The target was the enamine deaminase RidA from a Nitrospinota bacterium.

Target sequence: MLDSHSDIVRRVGPLRPLSDPPPLAGGFAFNESILGGIGVPKEQIVPETVKPVAAYSTGFKVSGGSLIMLAGMVSADTEGNTVGEGDIGAQTQKVFDNIRETLEAAGAGLKDIIRLTVYLTDRADFPGHMKVRSGLLTEPYPASTLLIISGLARPEWLVEIDTVAFIED

Starting nanobody, numbered sequentially along the chain: QVQLVESGGGLVQPGGSLRLSCVASGFTFSKYSMNWFRQAPGKEREFVAGVFPTGGITYYADSVKGRFTVSRDDAKNTVYLQMNSLKPEDTGVYYCKRGGGGPEYSLWGQGTQVTVSS

This is the structural model for those sequences.
């Protein structure tokens, strides 16, 4: 006999989006369903004592699905030419276009990203990168690490992004 | 030679206006994002405003939104910063920065002083 790990929700009400955390002390809904499943497939981690300082999530706990892990993406077209040399805005857009197309080949989209690791080669490009990124991502934002590094494999590449996405079964 | 030269700084009373210019030479200006940064005494340089090369898209630090306007004139290889409703907190040296280039090819101007004081 397997133990059911479902939360016993004392009321059945409108389902909440998976992106919303359960209520704190008053949390008693059957978590998004009549009996709640074993675990929410994608749960945003929202600690009271650790808060984001920008548009990102502190973390995600995922279960019951597939992780999609991408190579680091740069601003290169299908011929290997750099798009937007000198232009952090164009390069950020092209990197996200490449990410989106790769995720779509795996049955996912940008909304399914749970983690980004961003490598910039110039601190001065951080605001321009964020200007474009903020127009492409929506809440809940991915967990995110952003680093300023000494360079990428080609000197004209201003940004590279590693991506992890998750889709439920 | 590759350079950026700022001008237009000066002393202004609170609530006043200034327009800064940054003239670029020695590279294809129209390919690059251009940015303004500032540095108050004893503080690190901070981002103020930027403009992408295509479409004239602009972006700003929260502290200057609605008061400052960045623009570019590619025919003159020049980026501008129109500063309105100036506050004492805006005091500092204003630097023009070419976007991109990474640490090895970073290009900054020499700066122009802006002082907002009674």
């Amino acid at each position: 006999m397997l133990d059911s790990h479902s939360d016993i929700v004392r009321r059945v009400g409108p389902l909440r989006p998976l992106s919303d955390p359960p209520p704190l002390a008053g949390g008693f809904a059957f978590n998004e369903s009549i009996l709640g499943g074993i675990g929410v497939p994608k749960e945003q981690i929202v600690p009271e004592t650790v808060k984001p300082v920008a548009a990102y999530s502190t973390g995600f706990k995922v279960s019951g699905g597939s992780l999609i892990m991408l190579a680091g993406m740069v601003s290169a077209d299908t011929e290997g030419n750099t798009v937007g040399e000198g232009d952090i805005g164009a390069q950020t857009q092209k990197v996200f276009d490449n990410i989106r197309e790769t995720l779509e080949a795996a049955g996912a989209g940008l909304k399914d990203i749970i983690r980004l690791t961003v490598y910039l080669t110039d601190r001065a490009d951080f605001p321009g990168h964020m200007k474009v990124r903020s127009g492409l991502l929506t809440e809940p934002y991915p967990a995110s690490t952003l680093l300023i590094i000494s360079g990428l494999a080609r000197p004209e590449w201003l940004v590279e992004i590693d991506t992890v996405a998750f889709i439920e079964d | 030679q590759v350079q950026l030269v700022e001008s237009g700084g000066g002393l202004v009373q609170p609530g006043g206006s200034l327009r800064l210019s940054c003239v670029a030479s020695g590279f294809t200006f129209s390919k690059y994002s251009m940015n303004w940064f500032r540095q108050a005494p004893g503080k690190e340089r901070e981002f103020v405003a930027g403009v992408f090369p295509t479409g004239g898209i602009t972006y700003y630090a929260d502290s200057v939104k609605g008061r400052f306007t960045v623009s570019r004139d590619d025919a003159k290889n020049t980026v501008y910063l129109q500063m309105n409703s100036l506050k004492p907190e805006d005091t500092g040296v204003y630097y023009c920065k070419r976007g991109g280039g990474g640490p090895e090819y970073s290009l900054w101007g020499q700066g122009t002083q802006v002082t907002v004081s009674s």

All structures and binding outcomes here were predicted by computation, and none was measured.

## Trial 1: Tyr59Arg and Pro103Ala

The nanobody's Tyr59, in CDR2, lay against the target's Pro127, Gly128 and Lys131, while Pro103, in CDR3, rested on the target's Ser150. With Tyr59Arg and Pro103Ala, binding was expected to fall sharply relative to the starting design. No reliable pose emerged. Arginine may have been a poor substitute for a flat ring beside a positive lysine, though either mutation could have been responsible.

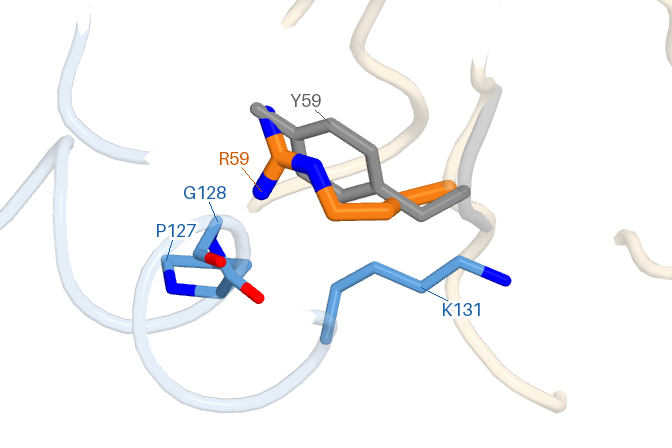
Tyr59Arg laid onto the earlier pose near Pro127, Gly128 and Lys131, with the old side chain gray, the new one orange and target residues blue. Each close-up shows one of several predicted models, with close polar atoms joined by dashes; the description keeps to bonds found in a majority of the models.

## Trial 2: Asn35Glu and Gly99Asp

Asn35, in CDR1, grazed the target's Ala124, and Gly99, in CDR3, grazed its Gly86 and Asp125. The Asn35Glu and Gly99Asp variant's predicted affinity was far below that of the current lead, still the starting design. Its position on the target was uncertain. Added negative charge near the target's Asp122 and Asp125 plausibly caused repulsion.

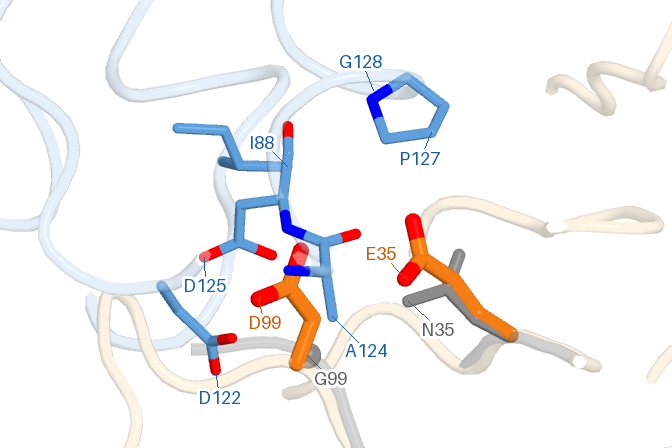
Asn35Glu and Gly99Asp laid onto the earlier pose near Asp122, Ala124 and Asp125.

## Trial 3: Ser33Gly

Ser33, in CDR1, formed a backbone-to-backbone hydrogen bond with the target's Gly86. Built from the current lead, Ser33Gly was modelled as a much weaker binder and could not be placed confidently. Glycine can make the same backbone bond, so its extra flexibility may have unsettled the loop.

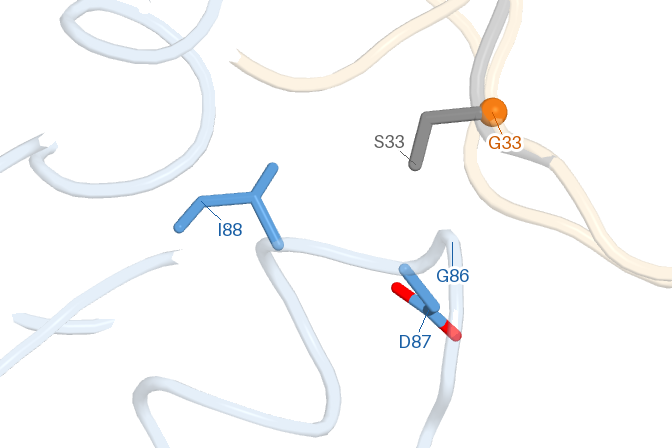
Ser33Gly laid onto the earlier pose beside Gly86, Asp87 and Ile88.

## Trial 4: Gly102Ser

Gly102, in CDR3, brushed the target's Thr121 and Asp122. Gly102Ser made predicted binding weaker. Serine only skimmed Thr121 and Ser150 on the target, and the nanobody's Lys31 lost its salt bridge to the target's Glu85. That loss in another loop suggested a shift in how the nanobody sat.

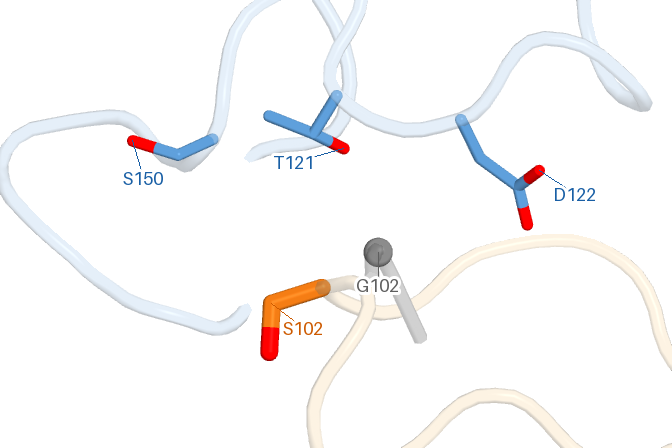
Gly102Ser with the target's Thr121, Asp122 and Ser150.

## Trial 5: Ser33Asp and Thr54Ser

Ser33 held its backbone bond to the target's Gly86, whereas Thr54, in CDR2, had no consistent partner. After Ser33Asp and Thr54Ser, binding was expected to drop far below the current lead's. The model found no convincing arrangement. Aspartate may have been repelled by the target's Asp87 and Asp125, but its effect was not tested alone.

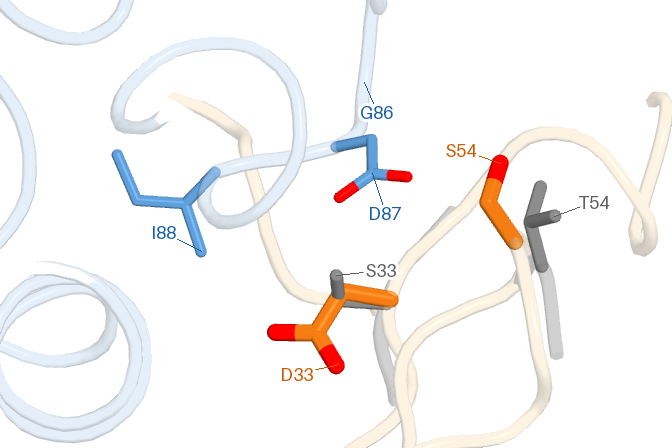
Ser33Asp and Thr54Ser with the target's Gly86, Asp87 and Ile88.

## Trial 6: Ser33Asn

The next mutation was Ser33Asn, again at the serine bonded to the target's Gly86. Its computed affinity was higher than the current lead's, and it became the new lead. Asparagine kept the backbone bond and added hydrogen bonds to the target's Asp125 and the backbone of Ile88. A compact, neutral amide probably suited this acidic spot because it could donate hydrogen bonds without bringing negative charge.

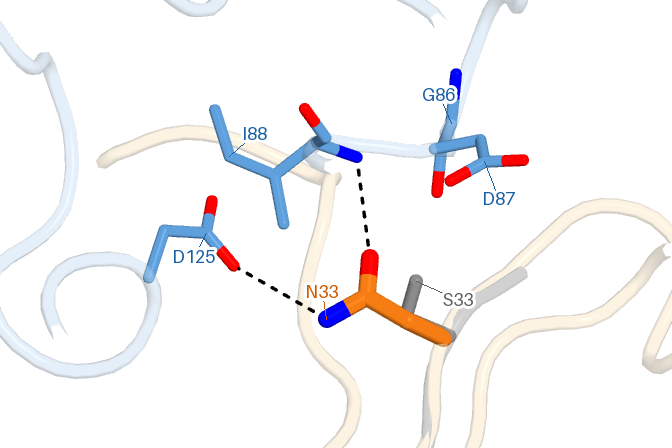
Ser33Asn with the target's Gly86, Asp87, Ile88 and Asp125.

## Trial 7: Phe52Gln

Phe52, in CDR2, nestled against the target's Gly89, Gly128, Lys131 and Val132. The Phe52Gln variant was predicted to bind far more weakly than the current lead, and it had no dependable pose. Glycines leave a helix surface open for a flat ring to cover, and flexible, polar glutamine probably could not replace that packing.

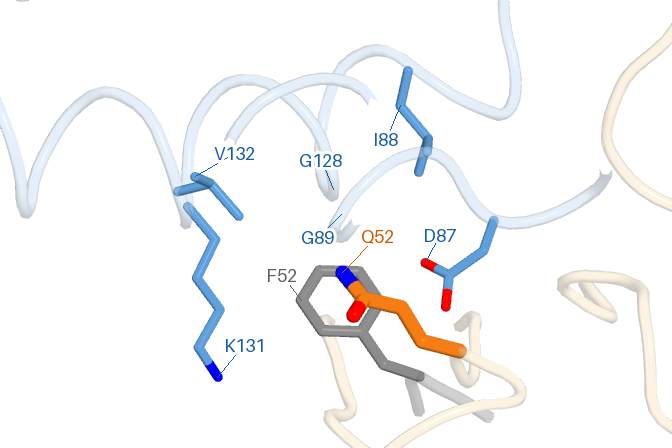
Phe52Gln with the target's Gly89, Gly128, Lys131 and Val132.

## Trial 8: Tyr59His and Gly99Asn

Tyr59 covered the target's Pro127, Gly128 and Lys131, and Gly99 made glancing contact with its Gly86 and Asp125. Together, Tyr59His and Gly99Asn made modelled binding much weaker, leaving the pose unresolved. Histidine's smaller ring may have covered the helix poorly, or position 99 may have lacked room for a side chain, even a neutral one.

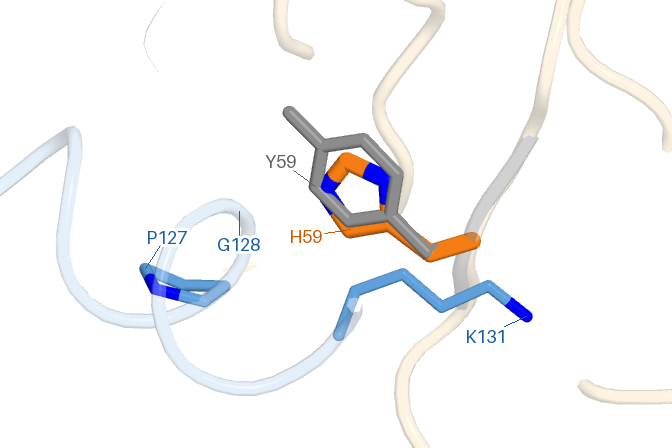
Tyr59His laid onto the earlier pose beside Pro127, Gly128 and Lys131.

## Trial 9: Tyr32Val

Tyr32, in CDR1, leaned on the target's Gly86. With Tyr32Val, binding was expected to decrease relative to the current lead. Valine still reached Gly86, but the neighboring Lys31 lost its packing and salt bridge with the target's Glu85. The aromatic ring may have helped hold CDR1 in position.

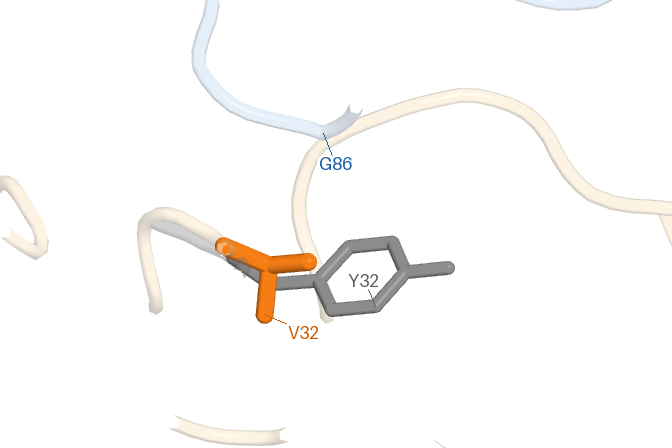
Tyr32Val with the target's Gly86.

## Trial 10: Gly100Ser and Gly102Thr

In CDR3, Gly100 hydrogen-bonded through its backbone to the target's Asp125, and Gly102 lightly touched the target's Thr121, Asp122 and Leu158. Predicted affinity with Gly100Ser and Gly102Thr was far lower than the current lead's.

Ser100 gave up Asp125 to bond with and press against Asp122, while Thr102 met the target's Pro155 and Glu156. The nanobody's Lys31 and Pro103 stopped packing against Glu85 and Thr121, respectively. The added side chains apparently pushed this glycine-rich loop onto a less favorable path.

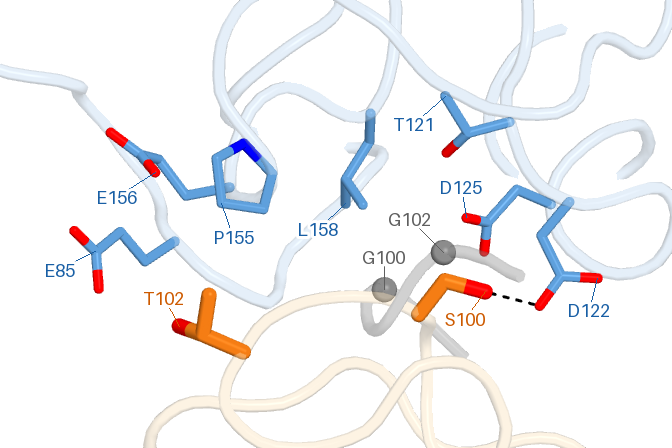
Gly100Ser and Gly102Thr with the target's Asp122, Asp125, Pro155 and Glu156.

## Trial 11: Asn33Thr and Asn35Leu

Asn33 hydrogen-bonded to the target's Gly86, Ile88 and Asp125, while Asn35 scarcely reached its Ala124. The variant carrying Asn33Thr and Asn35Leu was modelled as the stronger binder and replaced the current lead.

Thr33 retained only the backbone bond to Gly86, and here too Lys31 and Pro103 lost their packing against the target's Glu85 and Thr121. Leu35, however, settled against Ala124. Matching leucine to alanine's nonpolar methyl group may have outweighed those losses, although neither mutation was tested separately.

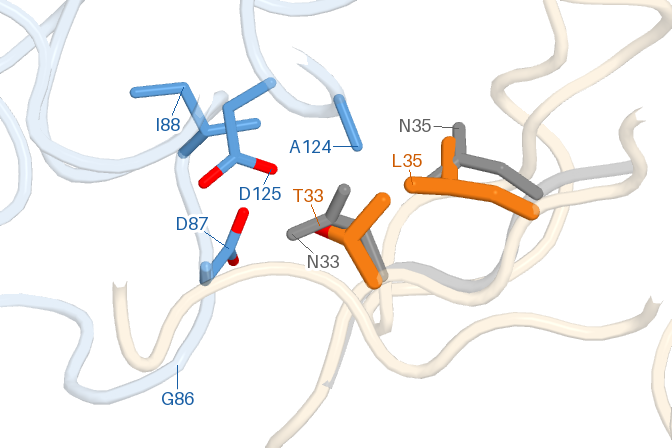
Asn33Thr and Asn35Leu with the target's Gly86, Ile88, Ala124 and Asp125.

## Trial 12: Pro53Gly

Pro53, in CDR2, sat against the target's Asp87. Pro53Gly made predicted binding stronger and was carried forward. Glycine has the backbone NH that proline lacks, and its backbone now hydrogen-bonded to Asp87. The nanobody's Thr33 also gained hydrogen bonds to Asp87 and the backbone of the target's Ile88, and Phe52 extended its packing to Ile88. Removing the proline ring probably let CDR1 and CDR2 fit more closely.

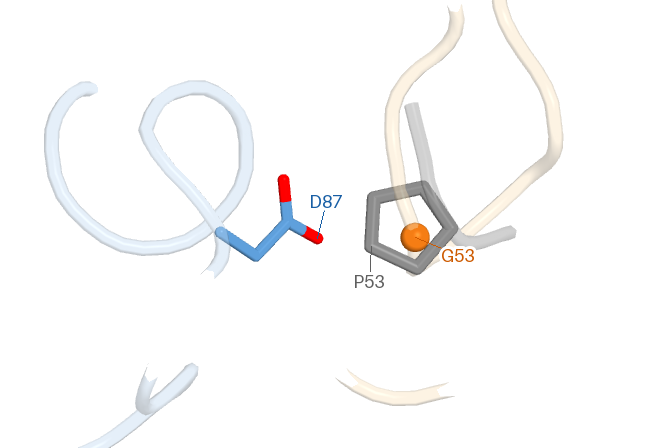
Pro53Gly with the target's Asp87.

## Trial 13: Tyr32Leu and Gly53Leu

Tyr32 rested on the target's Gly86, and Gly53 made its backbone bond to the target's Asp87. With Tyr32Leu and Gly53Leu, binding was expected to fall well below the current lead's.

The leucines preserved those contacts, and Leu53 added packing against Asp87. Yet Thr33 no longer pressed against the target's Ile88, and Gly100 lost its bond to the target's Asp125. Bulk at position 53, loss of the ring at 32, or both may have disturbed the wider fit.

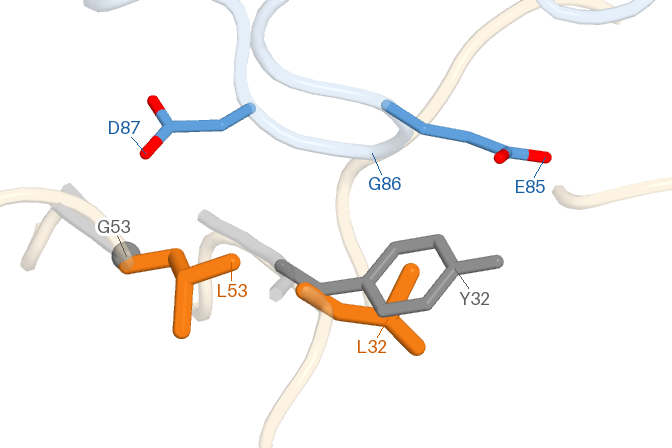
Tyr32Leu and Gly53Leu with the target's Glu85, Gly86 and Asp87.

## Trial 14: Thr33His and Lys97Asn

Thr33 hydrogen-bonded to the target's Gly86, Asp87 and Ile88 and packed against Ile88. Lys97, in CDR3, formed a salt bridge with the target's Asp122 and lay along its Ala124. Computed affinity with Thr33His and Lys97Asn was much lower than the current lead's, and no trustworthy pose was found. Histidine may have been too large for its site, and neutral asparagine could not supply a salt bridge.

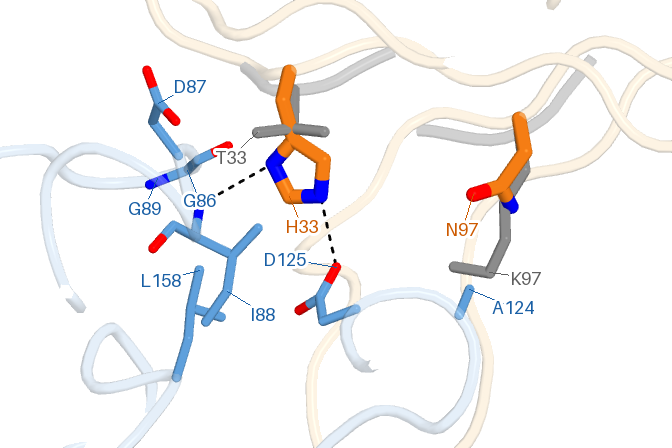
Thr33His and Lys97Asn with the target's Gly86, Asp87, Ile88 and Ala124.

## Trial 15: Thr58Tyr

Thr58, in CDR2, made only faint contact with the target's Lys131. The Thr58Tyr variant was predicted to bind about as well as the current lead, which stayed in place. Tyrosine's contact was similarly faint, although the nanobody's Ile57 now packed against Lys131. Position 58 probably lay too far toward the rim for a larger side chain to help.

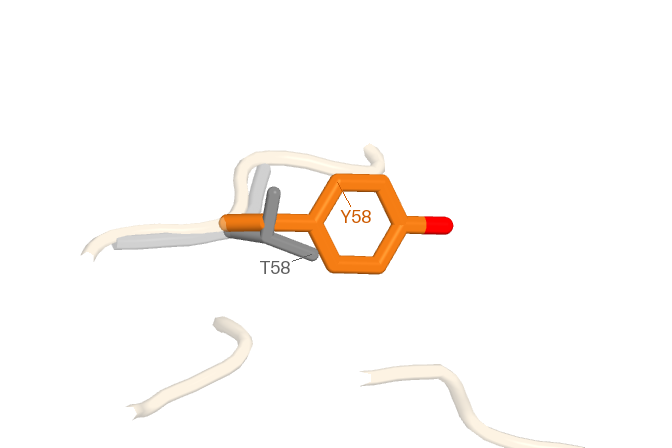
Thr58Tyr, with no target residue close enough to be drawn.

## Trial 16: Pro103Leu

By now, Pro103 only brushed the target's Thr121 and Ser150. Pro103Leu made little difference to predicted binding and was not kept. Leucine grazed Thr121, and the nanobody's Gly102 gained a backbone hydrogen bond to the target's Asp122. The contacts did not explain why that bond brought no clear benefit.

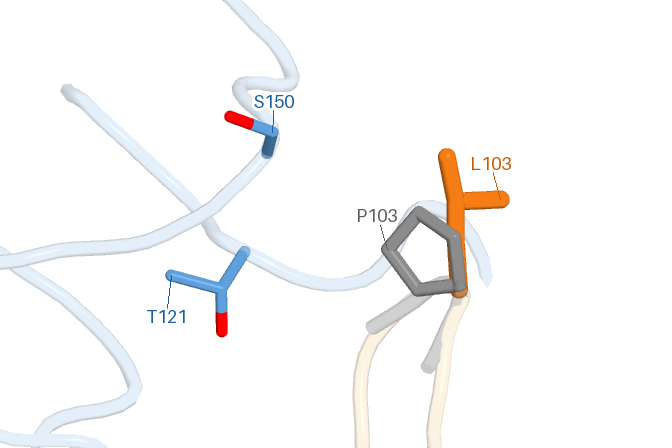
Pro103Leu with the target's Thr121 and Ser150.

## What the target wanted

The best design came from trial 12 and differed from the start by Ser33Thr, Asn35Leu and Pro53Gly. It was predicted to bind far more strongly than the starting nanobody, with a confidently modelled interface.

Final sequence: QVQLVESGGGLVQPGGSLRLSCVASGFTFSKYTMLWFRQAPGKEREFVAGVFGTGGITYYADSVKGRFTVSRDDAKNTVYLQMNSLKPEDTGVYYCKRGGGGPEYSLWGQGTQVTVSS

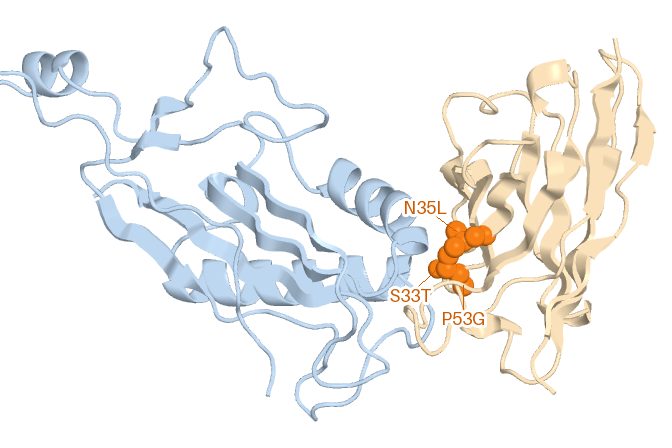
The final complex, with the target pale blue, the nanobody pale orange and the side chains that differ from the start as orange spheres.

The predictions favored nonpolar cover for the target's helices. The nanobody's Phe52 spanned Ile88, Gly89, Gly128, Lys131 and Val132, and Tyr59 lay over Pro127, Gly128 and Lys131. Framework Phe47 also met Pro127, while Leu35 and framework Phe37 covered Ala124.

Along the target's loop from Glu85 to Asp87, they favored a close fit with hydrogen bond donors: a compact, neutral polar residue at nanobody position 33, glycine at 53, and Thr54, which also bonded to Asp87 in the final design. Tyr32 appeared to support this fit. Positive charge at Lys31 and Lys97 matched the target's Glu85 and Asp122, and the backbone of Gly100 engaged its Asp125. Positions 58 and 103 tolerated the larger residues tried.

The predictions argued against adding acids near this acidic surface, replacing the aromatics at 32, 52 or 59, putting glycine at 33, adding bulk at 33 or 53, and giving side chains to the glycines at 99, 100 or 102. Many of these warnings rested on paired mutations, with the clearest individual evidence coming from Phe52Gln, Ser33Gly, Tyr32Val and Gly102Ser.